Biochemist: The target is a cytoplasmic protein from Desulfobacteraceae.

Target sequence: MQRTKTITIGERDITIKELSVAQIRDMMDEMEKEKITTIDLLFPDSLPPVAIAGSTGISVKKLEEDFSPSELKQVIDGVENLNPFFANMMSRMAKIGEAVLKEKASTPPAVN

Starting minibinder: DDEEAELFLAMLRWQLRILLVMLPDADDSIRKKLESAIDELRRARKSGEEIDIEEVLAAWQASREEIKQ

Predicted structure:
């Protein structure tokens, strides 16, 4: 069941919807095609812009053009609160990576 | 299952590409490791080839820690 919420930024009301499974699949496909955007550089630990666009109905172009970074952060936070799978998966990735780095620090290089 | 694993790998490939853009003119060895990891993940997606996901995640995490500094 898709959850929704509406936030107000300035004079704009934005309806945010939980991503459908189809939208998550579209996100995966676009992650392989799209170039890295300024939004990605500003918020590297956040959902990709195509997913933000899917959740809000606002195109990536308009997300970049019409919002300040602080306004966009509020939109992104709203989307991620309705889609906890992303943060959970990022956390899993980080925990595995950290554990391997910790183990490598205790193992000398094998090369002569 | 297969769909969850595909999402995980797509996210990892995406994250590695972000790091390549965010890194300054860093040591060639770091850049080469990230590029190799991306290529390996793409080959595994197409062929079903097994990859050392833990090594890729370690490279990713190390690069993230570099950027935070």
């Amino acid at each position: 069941m898709q959850r929704t919420k509406t936030i107000t930024i300035g004079e704009r009301d934005i309806t945010i919807k939980e991503l459908s499974v189809a939208q998550i699949r579209d996100m995966m496909d676009e992650m392989e095609k799209e170039k890295i955007t300024t939004i990605d550089l500003l918020f590297p630990d956040s959902l990709p812009p195509v997913a933000i666009a899917g959740s809000t109905g606002i195109s990536v172009k308009k997300l970049e053009e019409d919002f300040s970074p602080s306004e966009l952060k509020q939109v992104i936070d709203g989307v991620e609160n309705l889609n906890p799978f992303f943060a959970n998966m990022m956390s899993r990735m980080a925990k595995i990576g950290e554990a391997v780095l910790k183990e490598k620090a205790s193992t000398p290089p094998a090369v002569n | 299952d297969d769909e969850e694993a595909e999402l995980f790998l797509a996210m990892l490939r995406w994250q590695l590409r972000i790091l390549l853009v965010m890194l300054p003119d860093a040591d060639d060895s770091i850049r080469k490791k990230l590029e190799s990891a991306i290529d390996e993940l793409r080959r595994a997606r197409k062929s079903g080839e097994e990859i050392d996901i833990e090594e890729v995640l370690a490279a990713w995490q190390a690069s993230r820690e570099e950027i935070k500094q």

Structural biologist: All structures and binding outcomes here are computed, not measured.

Biochemist: What do E3R, E4S, L12Q and V21N do to the binder?

Structural biologist: E3 and E4 form salt bridges with target R25 and R92, L12 touches target M93, and V21 meets target I36 and L41. The mutant is predicted to be strongly deleterious. No reliable pose emerges, perhaps because charge pairing and hydrophobic packing suffer together.

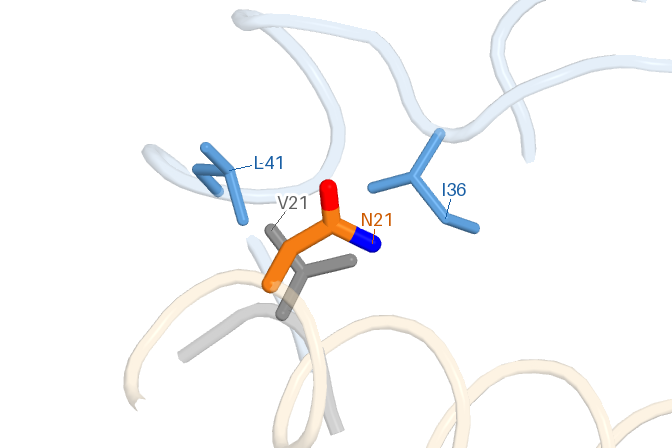
V21N overlaid on the earlier pose, with the old side chain gray, the new orange, and target I36 and L41 blue. These views use one predicted model apiece and draw its polar contacts as dashes; the text counts only contacts that most of the models share.

Biochemist: What about R17L with E65D?

Structural biologist: R17 hydrogen-bonds to the target's M31 and E34 backbone and touches I36; E65 grazes target L101. The pair is predicted to be neutral. L17 rests against target E34, and new salt bridges to that glutamate may compensate.

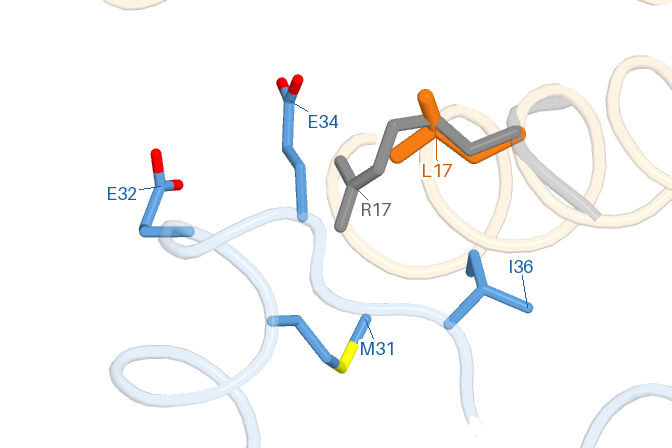
R17L beside target M31, E34 and I36.

Biochemist: And M11A, Q15M, L57F and A58L?

Structural biologist: M11 nestles among target M31, F86, M89, M90 and M93, Q15 bonds to target P44's backbone, and L57 and A58 cover target M93, I96, V100 and L101. This is a large predicted loss, with no dependable pose. Shrinking M11 may leave a cavity, though no mutation is isolated.

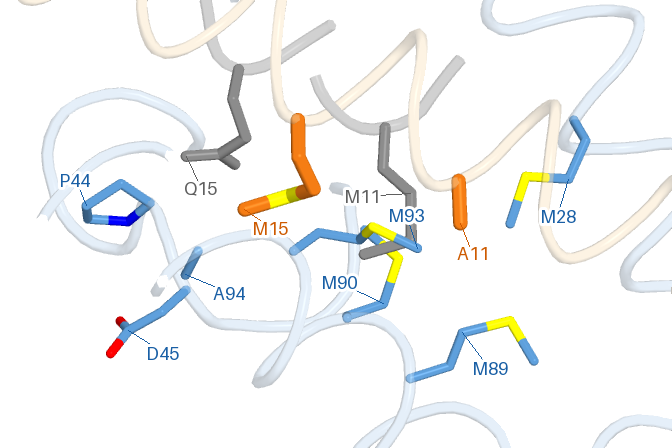
M11A and Q15M near target P44, M89, M90 and M93.

Biochemist: How do R17Y and V21E fare?

Structural biologist: Both original residues touch target I36, with R17 also bonding to nearby backbone. The changes are predicted to be harmless. Both replacements still reach I36, and Y17 hydrogen-bonds to target E34, suggesting a tolerant edge.

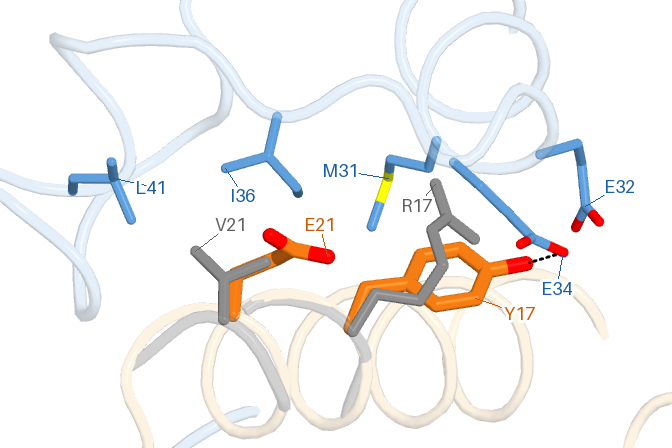
R17Y and V21E near target E34, I36 and L41.

Biochemist: What happens with L12F and R13G?

Structural biologist: L12 touches target M93, and R13 pairs with target E32. The mutant is less likely to bind, by the model. F12 keeps its contact, while glycine loses the bridge and may destabilize the first helix.

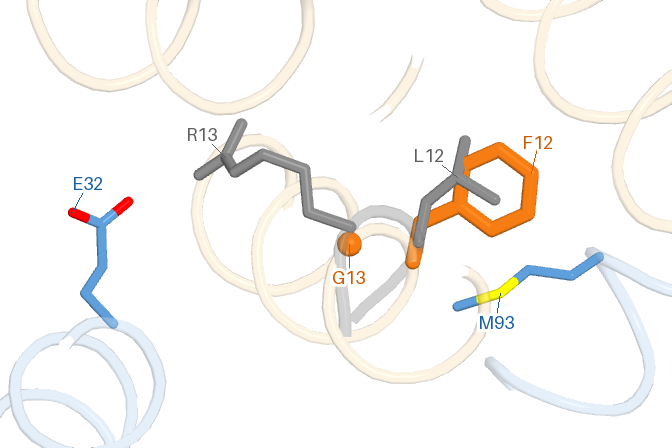
L12F and R13G with target E32 and M93.

Biochemist: And E4D with R13E?

Structural biologist: The originals pair with target R92 and E32. Predicted binding is about unchanged. Both bridges vanish and D4 only brushes target M89, so these bridges seem dispensable, though a new hydrogen bond from binder W14 to target D40 may compensate.

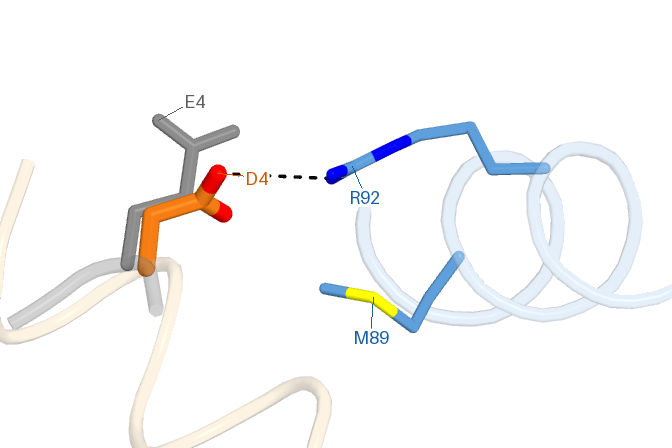
E4D near target M89 and R92.

Biochemist: What of M11F, Q15V, I18F and L57S?

Structural biologist: M11 and Q15 meet around target M90, I18 touches target I36 and D40, and L57 touches target M93 and I96. The set is predicted to be very harmful. There is no trustworthy pose; the phenylalanines might crowd the interface, and valine cannot make Q15's hydrogen bond.

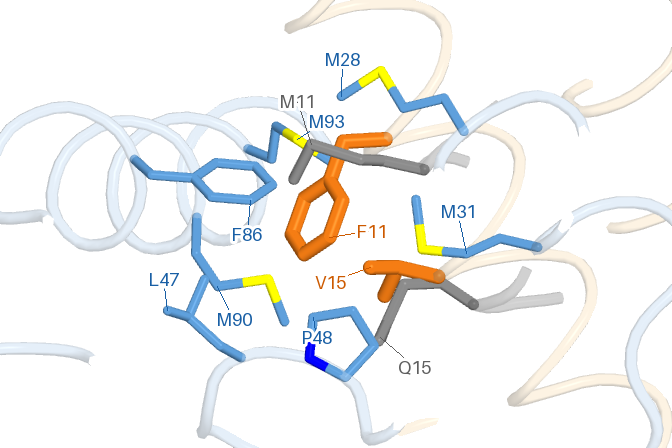
M11F and Q15V among target M31, F86, M90 and M93.

Biochemist: How about A10F and W60R?

Structural biologist: A10 touches target M28, while W60 lies across target M90, M93 and A94. The result is a predicted loss. F10 adds target M31, but R60 holds only M93, partly through its backbone. Arginine probably covers this hydrophobic patch less well than an aromatic ring.

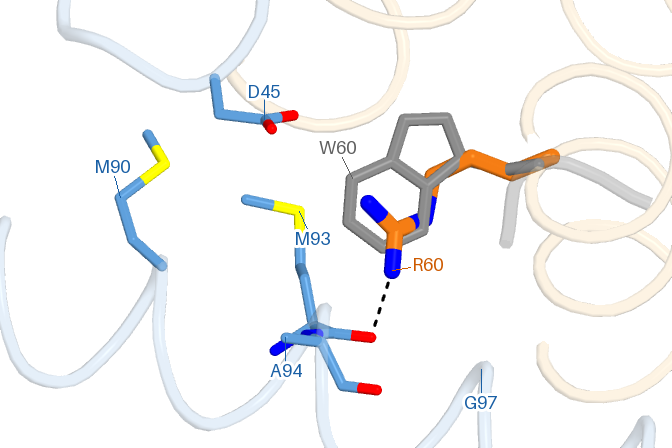
W60R near target M90, M93 and A94.

Biochemist: And W60V with Q61W?

Structural biologist: W60 covers that same patch, and Q61 meets target G97 and L101. Binding is far less likely, by the model. W61 spreads over target A94, G97, E98 and L101, yet V60 has no lasting contact. A ring next door apparently cannot substitute.

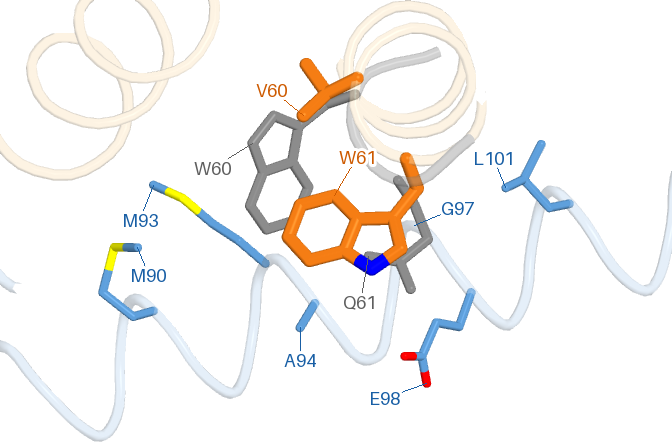
Q61W and W60V along target M93, A94, G97 and L101.

Biochemist: What do E4V, L7R, Q15R and E55I give?

Structural biologist: E4 and E55 pair with target R92 and K104, Q15 bonds to target P44, and L7 sits among target I24, M28, F85 and M89. The combination is predicted to be severely deleterious, and its pose is uncertain. Burying a charge at position 7 is a plausible cause.

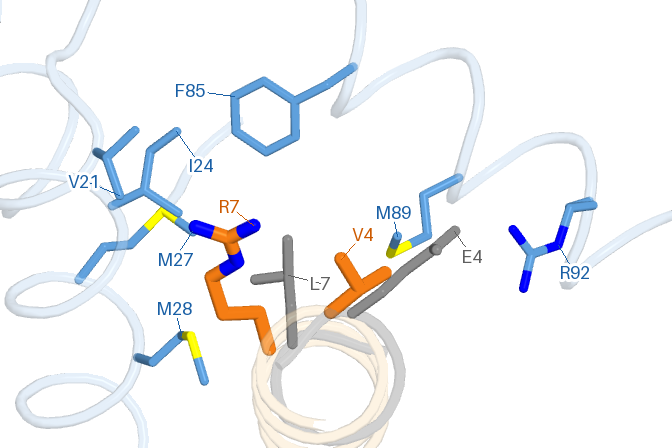
L7R and E4V overlaid on the earlier pose, near target I24, M28, F85 and R92.

Biochemist: What about E6Q and I18V?

Structural biologist: E6 skims target M28, and I18 touches target I36 and D40. The pair is predicted to be beneficial and becomes the best design so far. Q6 settles against M28, V18 adds target P44, and binder W14 hydrogen-bonds to D40. Removing a charge, trimming bulk or both may improve the fit.

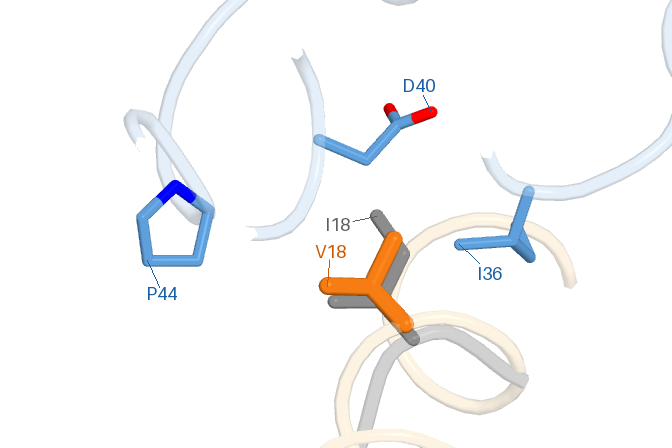
I18V with target I36, D40 and P44.

Biochemist: Keeping those, what do A5Q, R13Q, W14R and E66I do?

Structural biologist: A5 and E66 lack stable contacts, R13 now grazes target M31 and E32, and W14 lies among target M31, I36, D40, P48 and their neighbors. The mutant is predicted to be neutral. R14 pairs with D40 and bonds to target backbone, perhaps offsetting lost packing.

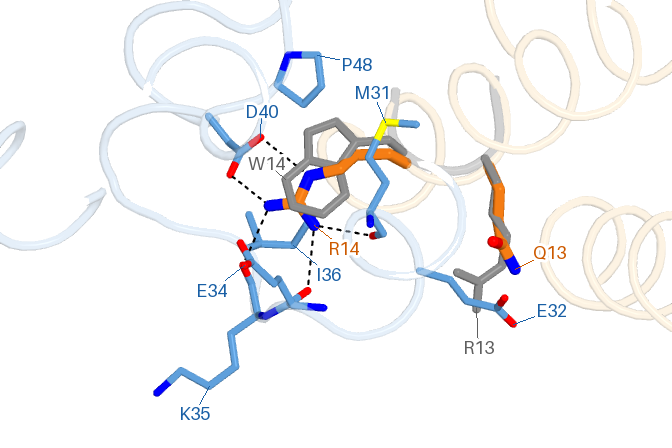
W14R and R13Q near target M31, E32, E34 and D40.

Biochemist: And E4M, F8K, R42Q and L57F?

Structural biologist: E4 and R42 pair with target R92 and E32, while F8 and L57 cover target M89, M93 and I96. The predicted loss is large. The binder shifts, and K8 lies near R92, where repulsion may contribute.

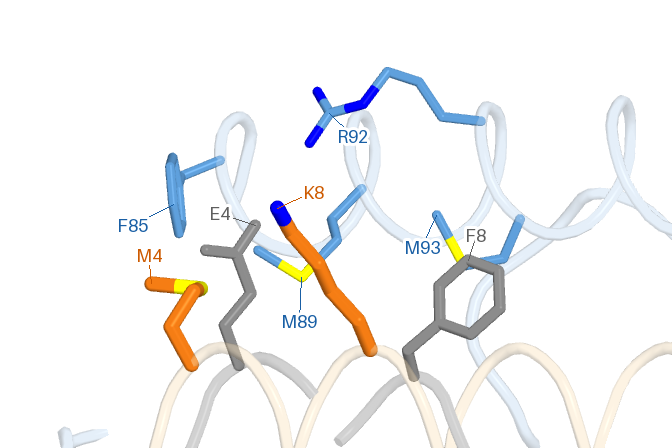
F8K and E4M near target F85, M89, R92 and M93.

Biochemist: How do V18T and A58R compare?

Structural biologist: V18 touches target I36, D40 and P44; A58 touches target V100 and L101. Together the mutations are predicted to be harmful. T18 retains only D40, and R58 only L101. Threonine's hydroxyl may suit this partly hydrophobic site poorly.

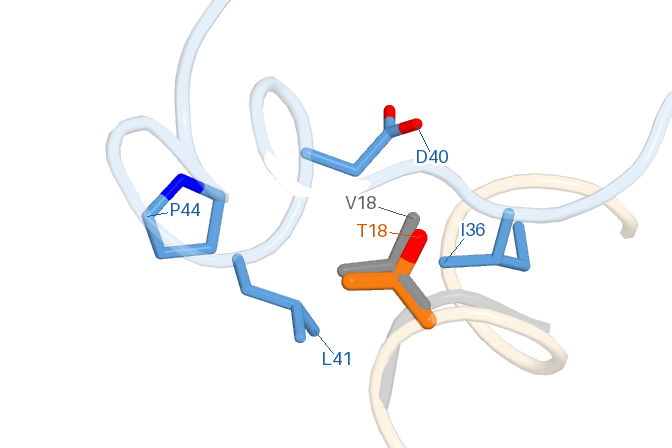
V18T near target I36, D40 and P44.

Biochemist: What about Q15K, E54T, A58R and W60F?

Structural biologist: Q15 bonds to target P44's backbone, E54 and A58 lie along target V100, and W60 covers target M93 and A94. This is a predicted gain, so all four are kept. K15 bonds to the backbones of target P44 and S46, T54 and R58 retain V100, and F60 retains M93. Lysine may suit the loop's carbonyls, but its contribution is not isolated.

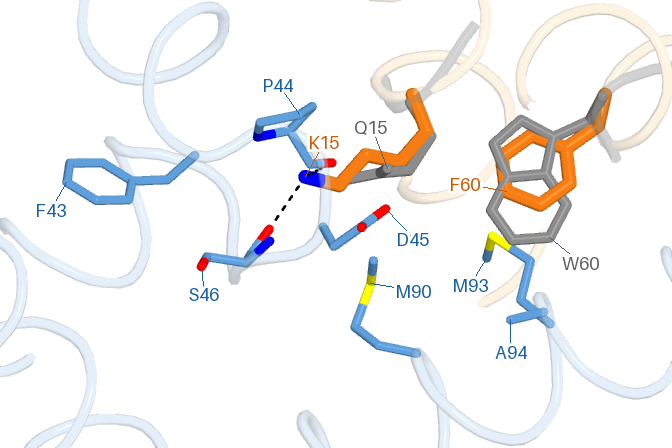
Q15K and W60F near target P44, S46, M90 and M93.

Biochemist: And adding A10L and Q61S?

Structural biologist: A10 touches target M28, and Q61 meets target G97, E98 and L101. Binding is about equally likely, by the model, so neither is kept. L10 adds target E32, while S61 loses E98 but bonds to G97's backbone, possibly an even trade.

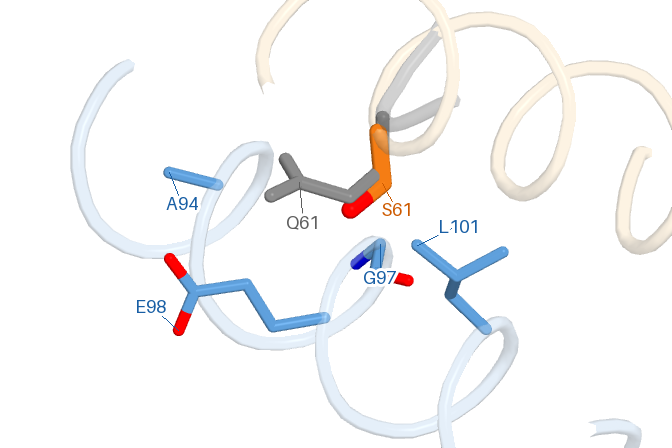
Q61S near target G97, E98 and L101.

Biochemist: Which design is best overall?

Structural biologist: The one carrying E6Q, Q15K, I18V, E54T, A58R and W60F, which is far more likely to bind than the start, by the model.

Its sequence: DDEEAQLFLAMLRWKLRVLLVMLPDADDSIRKKLESAIDELRRARKSGEEIDITEVLRAFQASREEIKQ

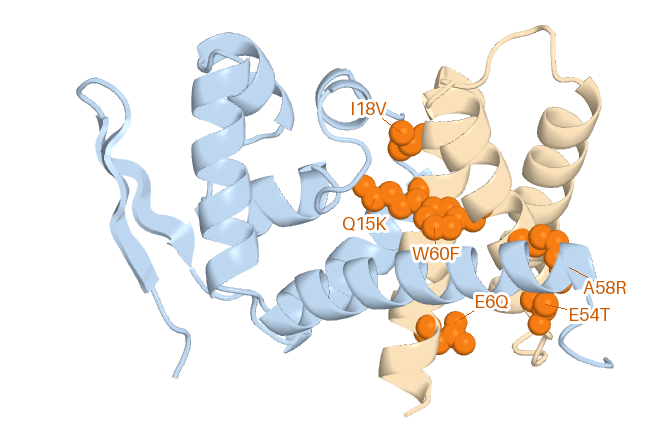
The final complex, with the target pale blue, the binder pale orange and the mutated side chains as orange spheres.

Biochemist: What does this target want from a binder?

Structural biologist: The predictions favor hydrophobic side chains against its methionine-rich helices: binder L7, F8, M11 and L57, plus an aromatic ring at 60. Along the target's stretch from I36 to P49, they favor a compact nonpolar residue at binder position 18, a hydrogen-bond donor such as lysine at 15, and tryptophan or arginine at 14 to engage target D40. Binder positions 17 and 61 tolerate some variety, and the salt bridges from 4 and 13 appear optional.

They argue against positive charge at binder positions 7 and 8, alanine or phenylalanine at 11, glycine at 13, threonine at 18, and valine or arginine at 60. Since every mutant combines mutations, each preference remains an inference.